Student: The target is a phosphoribosyltransferase domain-containing protein, with this sequence: MQDKFSCILVDWNYAYDLCKDVRDEIKGAGFKPEVIVGVARGGWYLARVLCDFFLLKDLLSLKMEHWGVTATITGTAELKYGFDDAARAKLKDTRVLIADDITDTGESIKLVVDYIKSMGAKEVRTATLQHKTSSPFIPDFYGELMKEWKWVVYIWSIQEDMMDLLGRVIANSELSIEEIKAAMDDEFDFYVPYHLLNEVLGNMEYHGKIKSKEKKGKVVWVLG

The starting design is a 64-residue minibinder: VSRDDLDNDDALRPANLTAAERELRREVRRDFYRDWRRENDDRPSSYAETMRAFNARFRRALRQ

The two are predicted to dock like this:
Amino acid sequence: MQDKFSCILVDWNYAYDLCKDVRDEIKGAGFKPEVIVGVARGGWYLARVLCDFFLLKDLLSLKMEHWGVTATITGTAELKYGFDDAARAKLKDTRVLIADDITDTGESIKLVVDYIKSMGAKEVRTATLQHKTSSPFIPDFYGELMKEWKWVVYIWSIQEDMMDLLGRVIANSELSIEEIKAAMDDEFDFYVPYHLLNEVLGNMEYHGKIKSKEKKGKVVWVLG
Amino acid sequence: VSRDDLDNDDALRPANLTAAERELRREVRRDFYRDWRRENDDRPSSYAETMRAFNARFRRALRQ
């Protein structure tokens, strides 16, 4: 087991640029989607932007969970809150594009493909912002290939990811923002701009997950 | 992309690039966003600013 891993930040500008690459790959292949299905939650950004690029009003969303809870596709269980009849009608005999953020293992997107095919779709294609070579599932379209495994931090998930990462670097210490920034770089090869780090720390403090205090005239941060 | 078109940002769009040029664009993009954050540590950059800077770096890579 590796104790360290590298991170990469995909901010709004990077993410939108990736969306344009995905659009161009879809166009280049001659695929003309009629309905887009976003795999919740990570696929929502790409799905929404592609709907705009392809002038589509039909955007559906589906959430997958590992253990077959009520609203997901599972091995032997039907979705309890799957697509209603109106949504199913939109999928039958149509060209469907399934969007997700990244294929790390591809398990979720694979299950969604099977589900959409079971609805009678004419053609099902898949798109992601990024595709990792470690994934056995290869999407039909992706914005970029990741040959080295990295933890991808998308800006729309920054709070969740940073809460975990900051917990690791702060632990039982009292660190200034400069020390936190350096530790993130050292531990995770993860450069976090000060403006973003300030926003994340402030939000965590607002929610009671971290505290600031003064120590020798400097602001330091402590978990809890 | 012809050398006469290198100063035109529209010519740098993936639709106007060869497969090799698109792969180079992806490689340049990964390094660019990492470096650009270091250069803009105190505030977020607009998309327009970001794309102008990215295209300038991509042009340099295409010339080499």

Where does it sit?

Tutor: On a largely helical surface. The target's acidic Asp17, Asp21, Glu25 and Glu144 meet arginines on the binder's first helix. Target residues around Tyr191 and His195 receive the following loop, and target Asn13 and Tyr16 meet the second helix. All structures and outcomes here are computed, so experiments might disagree. Each variant is built on and compared with the incumbent, the best design so far.

Student: Is Asp41→Phe a favourable edit for binding?

Tutor: No, it is predicted to be unfavourable, so the incumbent stays. In the binder's loop, Asp41 forms a salt bridge with target Lys181 and hydrogen-bonds to Tyr191. Phenylalanine can do neither, a plausible cause, though the variant has no reliable pose to inspect.

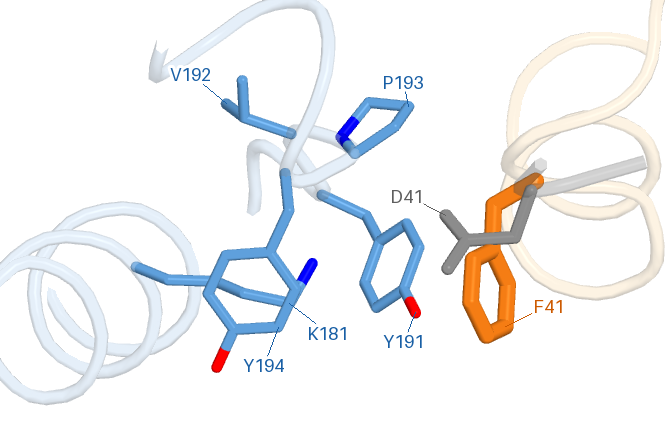
Asp41→Phe near target Lys181, Tyr191 and Tyr194, with the old side chain gray, the new one orange and target residues blue. Throughout, dashed lines are the polar contacts of just the one model drawn; the text counts only contacts that most of the models share.

Student: What is the expected outcome of Pro44→Ile?

Tutor: Likely comparable to the incumbent, and not kept. The loop proline rests against target His195, which isoleucine only grazes. Binder Asp41 loses backbone hydrogen bonds while binder Arg13 gains a salt bridge to target Asp24, perhaps an even trade.

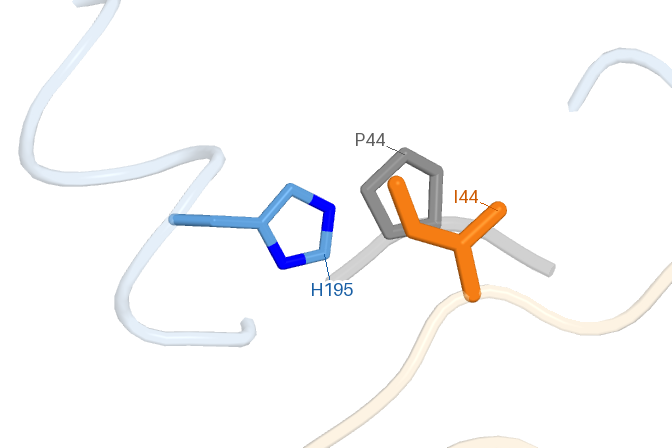
Pro44→Ile beside target His195.

Student: What happens to affinity with Tyr33→Phe + Tyr47→Val?

Tutor: Predicted affinity holds steady, and the incumbent stays. Phe33 still packs against target Asn13 and Tyr14, without the hydrogen bond to Asn13's backbone. Val47 keeps target Asn13 but gives up Tyr16 and Lys20. Neither tyrosine hydroxyl seems essential in this design.

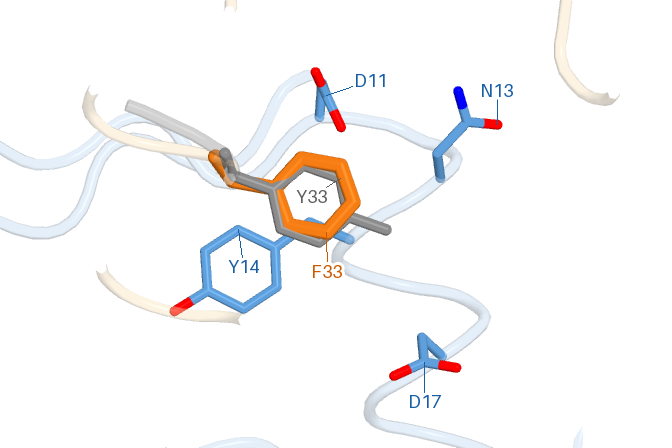
Tyr33→Phe beside target Asn13 and Tyr14.

Student: Assume Arg29→Ala + Arg30→Pro is introduced. Is binding predicted to drop?

Tutor: Yes, it is predicted to drop, so both are discarded. Binder Arg29 pairs with target Asp17, Asp21 and Glu144, and binder Arg30 leans on that same glutamate. The variant cannot be placed confidently. Lost charge pairing or proline's strain on the helix could be responsible.

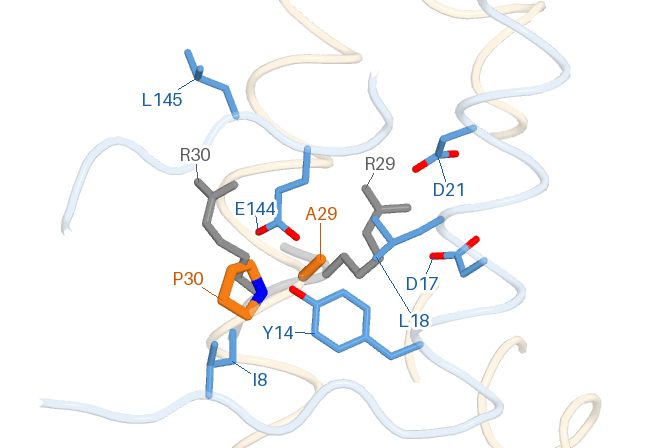
Arg29→Ala + Arg30→Pro among target Tyr14, Asp17, Asp21 and Glu144.

Student: Would Arg29→Met + Pro44→Val be favourable?

Tutor: No, the prediction is unfavourable, and neither is kept. No dependable pose emerges. Methionine is long but uncharged, so I suspect the missing salt bridges, especially as a similar branched residue is tolerated at binder position 44.

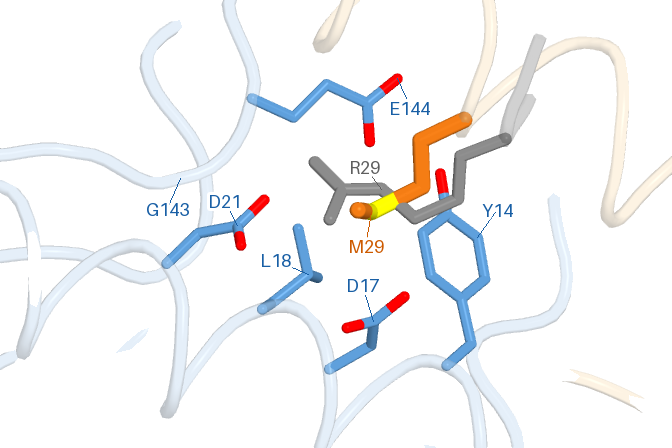
Arg29→Met facing target Asp17, Asp21 and Glu144.

Student: How is Arg37→Tyr expected to compare with the incumbent?

Tutor: Likely improved by a large margin, and it becomes the incumbent. On the first helix, arginine forms a salt bridge with target Asp11. Tyrosine instead packs against Asp11 and hydrogen-bonds to its side chain and backbone, while retaining the bond to target Leu9's backbone and contact with Pro193. A rigid ring with a polar tip apparently fits here better than a flexible charge.

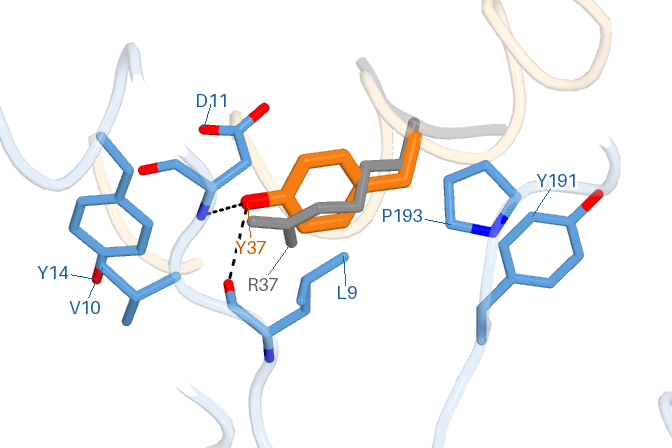
Arg37→Tyr among target Leu9, Asp11, Tyr191 and Pro193.

Student: What does Asp7→Asn + Pro44→Ala do to affinity?

Tutor: Modelled affinity holds steady, so neither carries forward. Binder position 7 makes no lasting target contact either way. Alanine only brushes target His195, suggesting that proline's packing there contributes little.

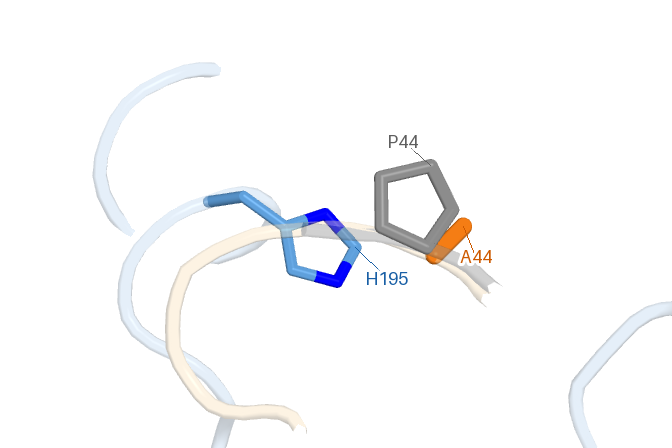
Pro44→Ala next to target His195.

Student: Suppose Tyr33→Phe + Arg34→Lys is introduced. Does predicted binding drop?

Tutor: No, it is predicted to rise, and both join the incumbent. Phe33 loses a hydrogen bond to target Tyr14's backbone but preserves the ring packing. Lys34 forms a salt bridge with target Asp189, where arginine has no stable partner. That bridge may explain the gain, though neither edit appears alone.

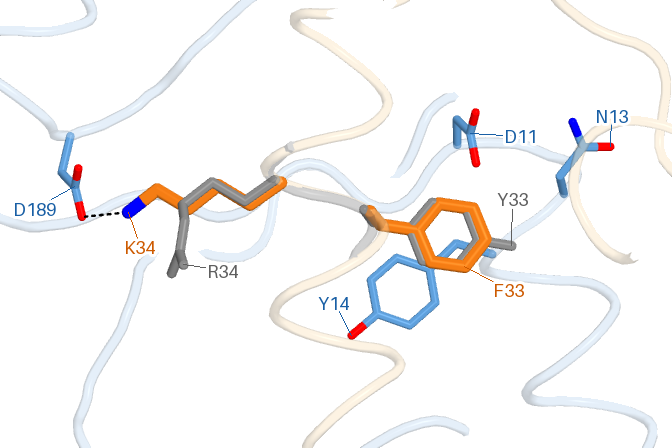
Tyr33→Phe + Arg34→Lys with target Asn13, Tyr14 and Asp189.

Student: Is Arg13→His favourable?

Tutor: It is predicted to be neutral, and arginine stays. This binder loop residue lies near the like charge of target Arg23. Histidine probably eases that repulsion, but hardly reaches target Arg23 or Asp24.

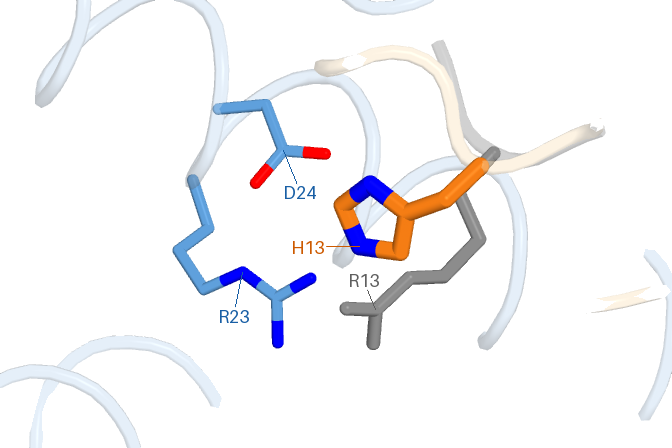
Arg13→His near target Arg23 and Asp24.

Student: What outcome is expected for Arg29→Tyr?

Tutor: Likely comparable, so the incumbent stands. Tyrosine gives up arginine's salt bridges, yet still packs against target Tyr14 and Leu18, lies against Glu144 and hydrogen-bonds to Asp17. Charge therefore seems replaceable here if packing and hydrogen bonding compensate.

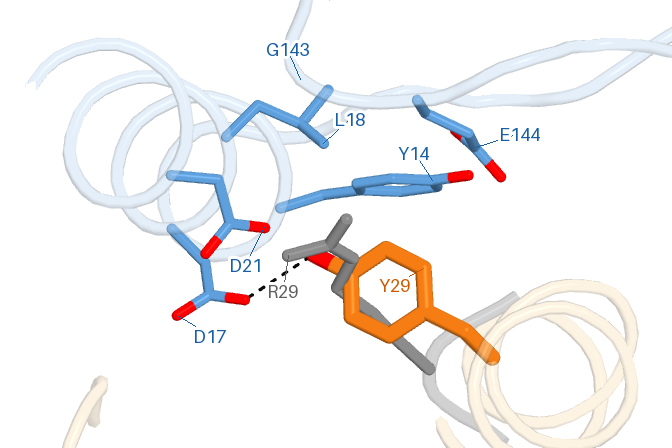
Arg29→Tyr among target Tyr14, Asp17, Leu18 and Glu144.

Student: How does affinity respond to Arg30→Pro + Pro44→Tyr?

Tutor: Predicted affinity rises, making this the incumbent. Pro30 still touches target Glu144, but loses arginine's salt bridge to it and contacts with target Ile8 and Leu145. Tyr44 packs against target His195 and adds a hydrogen bond to Glu199. Elsewhere, binder Arg26 pairs with target Asp21, and binder Arg43's backbone bonds to target His195. These gains may outweigh the losses, though neither edit earns sole credit.

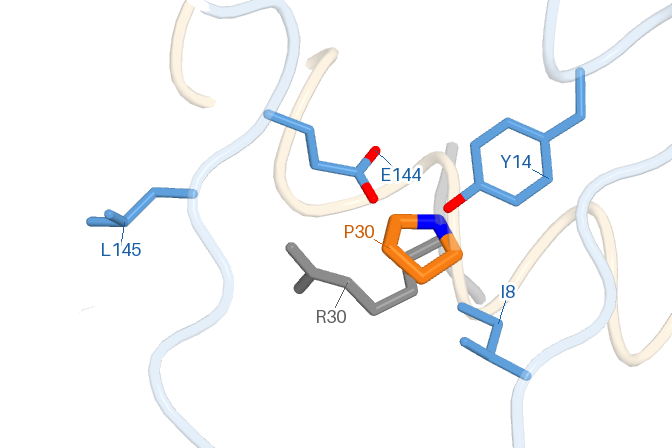
Arg30→Pro near target Ile8, Glu144 and Leu145.

Student: Assume Pro30→Arg + Asp42→Glu is introduced. Is a drop predicted?

Tutor: Yes, binding is predicted to drop, and neither is kept. The restored arginine contacts target Ile8 instead of Glu144, while loop position 42 only skims the target either way. Binder Arg26 loses its bridge to target Asp21, which may be the cost.

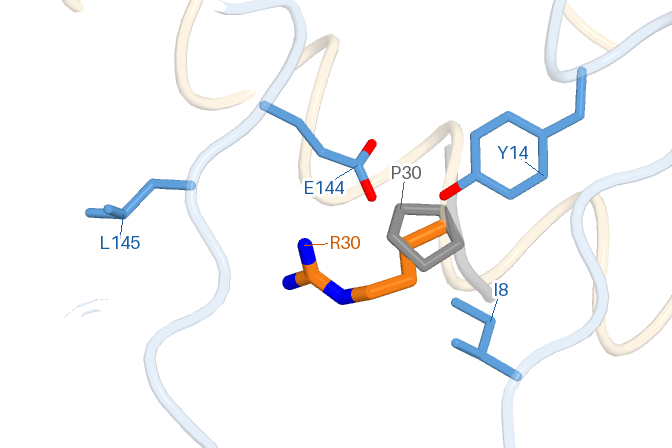
Pro30→Arg near target Ile8, Tyr14 and Glu144.

Student: Does Arg25→Lys favour binding?

Tutor: No, it is predicted to be strongly unfavourable, so arginine stays. From the first helix, Arg25 bridges target Asp17 and Asp21, whereas lysine holds only Asp21. The binder shifts, and its Arg26 and Arg29 lose salt bridges too. Arginine's broad guanidinium group probably organizes this network in a way lysine's amine cannot, despite equal charge.

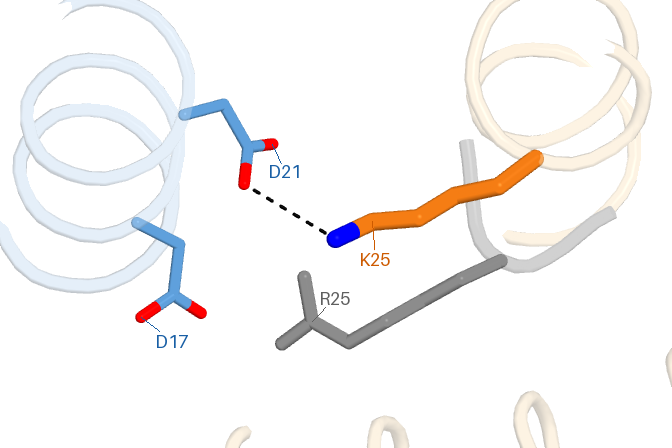
Arg25→Lys facing target Asp17 and Asp21.

Student: What is expected of Arg38→Leu + Tyr47→Gln?

Tutor: Binding is likely impaired, and the incumbent remains. Leu38 keeps contact with target Tyr191 but forfeits the salt bridge to Asp185. Gln47 retains target Asn13 while losing Tyr16 and Lys20. The earlier Val47 variant tolerates those same losses, which hints at the salt bridge, although the backgrounds differ.

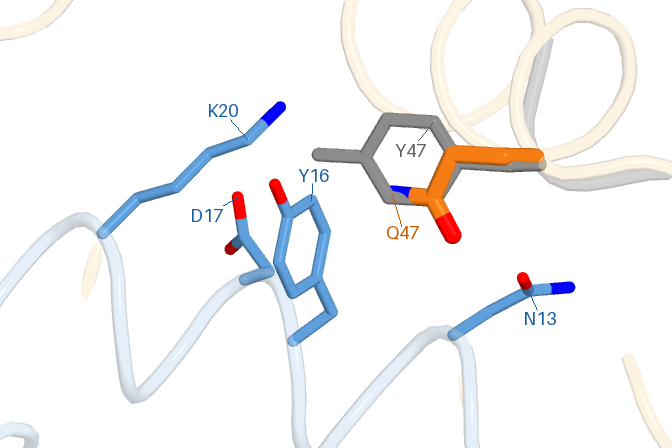
Tyr47→Gln beside target Asn13, Tyr16 and Lys20.

Student: What happens to affinity with Asp9→Leu + Arg13→Tyr?

Tutor: Computed affinity falls sharply, so both are discarded. Binder position 9 has no persistent contact before or after. In this incumbent, however, Arg13 pairs with target Asp17, Asp21 and Asp24. Tyrosine offers just a hydrogen bond from its backbone to target Lys27, and the binder moves. Those lost bridges probably matter; the earlier histidine edit starts from a design without them.

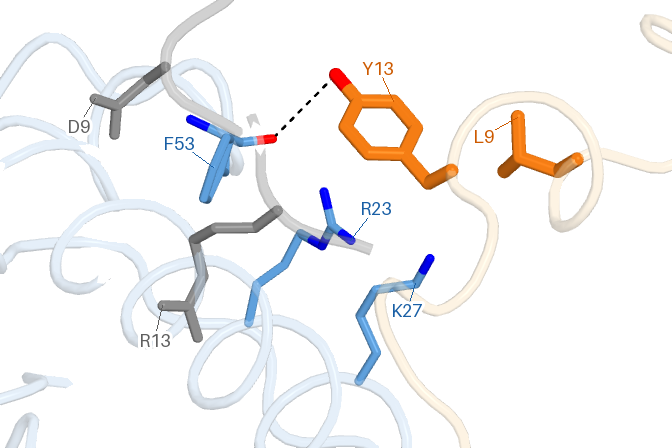
Asp9→Leu + Arg13→Tyr with target Arg23, Lys27 and Phe53, the old binder laid onto the new pose.

Student: With Arg29→Thr + Lys34→Ser, is binding predicted to drop?

Tutor: Yes, it is predicted to drop steeply, and the incumbent stays. There is no trustworthy pose, but these short, neutral side chains presumably cannot replace Arg29's hold on the target's acidic patch or Lys34's bridge to target Asp189.

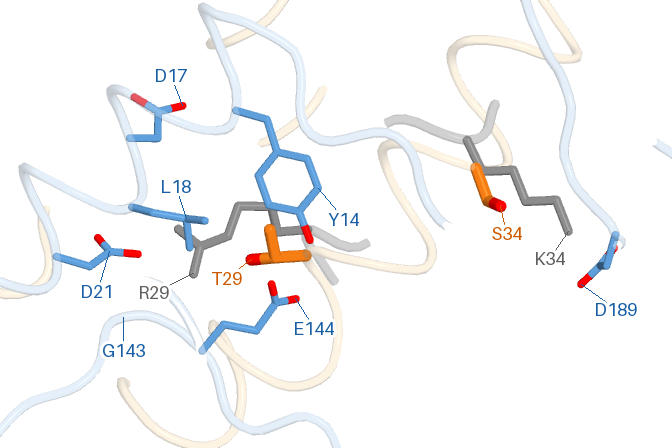
Arg29→Thr + Lys34→Ser with target Asp17, Asp21, Glu144 and Asp189.

Student: Is Asp41→Lys + Tyr47→Trp a favourable change?

Tutor: No, the prediction is strongly unfavourable, and neither carries forward. The binder repositions, with Lys41 pairing with target Asp185 where aspartate pairs with Lys181. Trp47 leaves target Asn13, Tyr16 and Lys20 for Leu9, Asp11 and Pro193. Binder Arg25 and Arg26 also lose salt bridges. Reversed charge, added bulk or both may dislodge the interface.

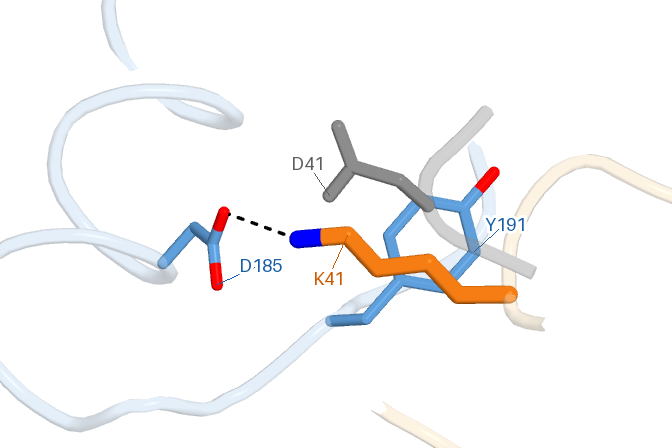
Asp41→Lys near target Asp185 and Tyr191, the old binder laid onto the new pose.

Student: How is Arg43→Asn + Tyr47→His expected to fare?

Tutor: Binding is likely much impaired, so the incumbent stands. Asn43 loses the backbone hydrogen bond to target His195, as does binder Asp41, and binder Arg26 lets go of target Asp21 and Gly143. His47 preserves tyrosine's partners, so its own contacts do not explain the fall.

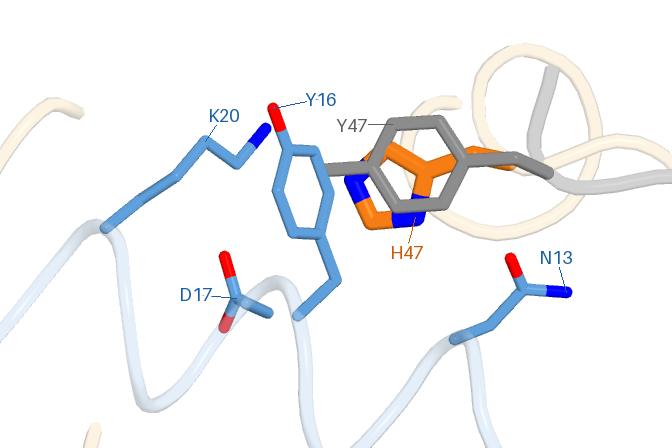
Tyr47→His beside target Asn13, Tyr16 and Lys20.

Student: Which design is best overall?

Tutor: The one carrying Arg30→Pro + Tyr33→Phe + Arg34→Lys + Arg37→Tyr + Pro44→Tyr, predicted to bind far better than the start, with a confidently modelled interface: VSRDDLDNDDALRPANLTAAERELRREVRPDFFKDWYRENDDRYSSYAETMRAFNARFRRALRQ

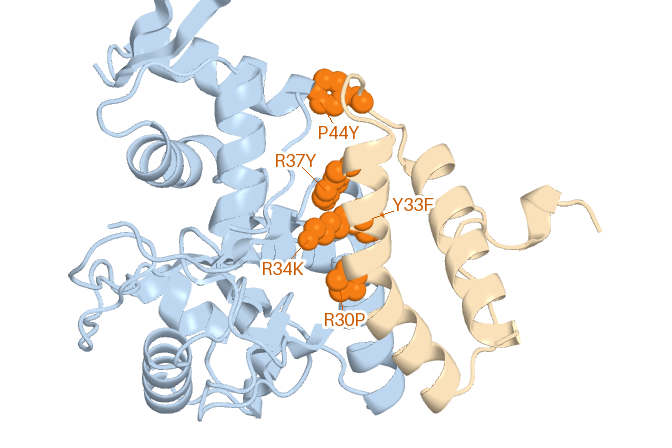
The final complex, with the target pale blue, the binder pale orange and side chains that differ from the start as orange spheres.

Student: What does this target want from a binder?

Tutor: The predictions favour arginines at binder positions 13, 25, 26 and 29, facing the acidic patch around target Asp17 and Asp21. They favour tyrosine at 37, the clearest single gain, combining ring packing with hydrogen bonds to target Leu9 and Asp11, and aspartate at 41 opposite target Lys181.

With evidence only from paired edits, they also favour Pro30, an aromatic ring at 33, Lys34 and Arg38 facing target Asp189 and Asp185, and Tyr44 reaching target Glu199. Tyrosine is the cautious choice at 47, though one variant tolerates valine.

They argue against lysine at 25, phenylalanine or a positive charge at 41, and replacing Arg13 once it forms salt bridges. At 29, tyrosine is tolerated, but variants carrying alanine, methionine or threonine fare worse, so avoid removing that charge without supplying both packing and a hydrogen bond.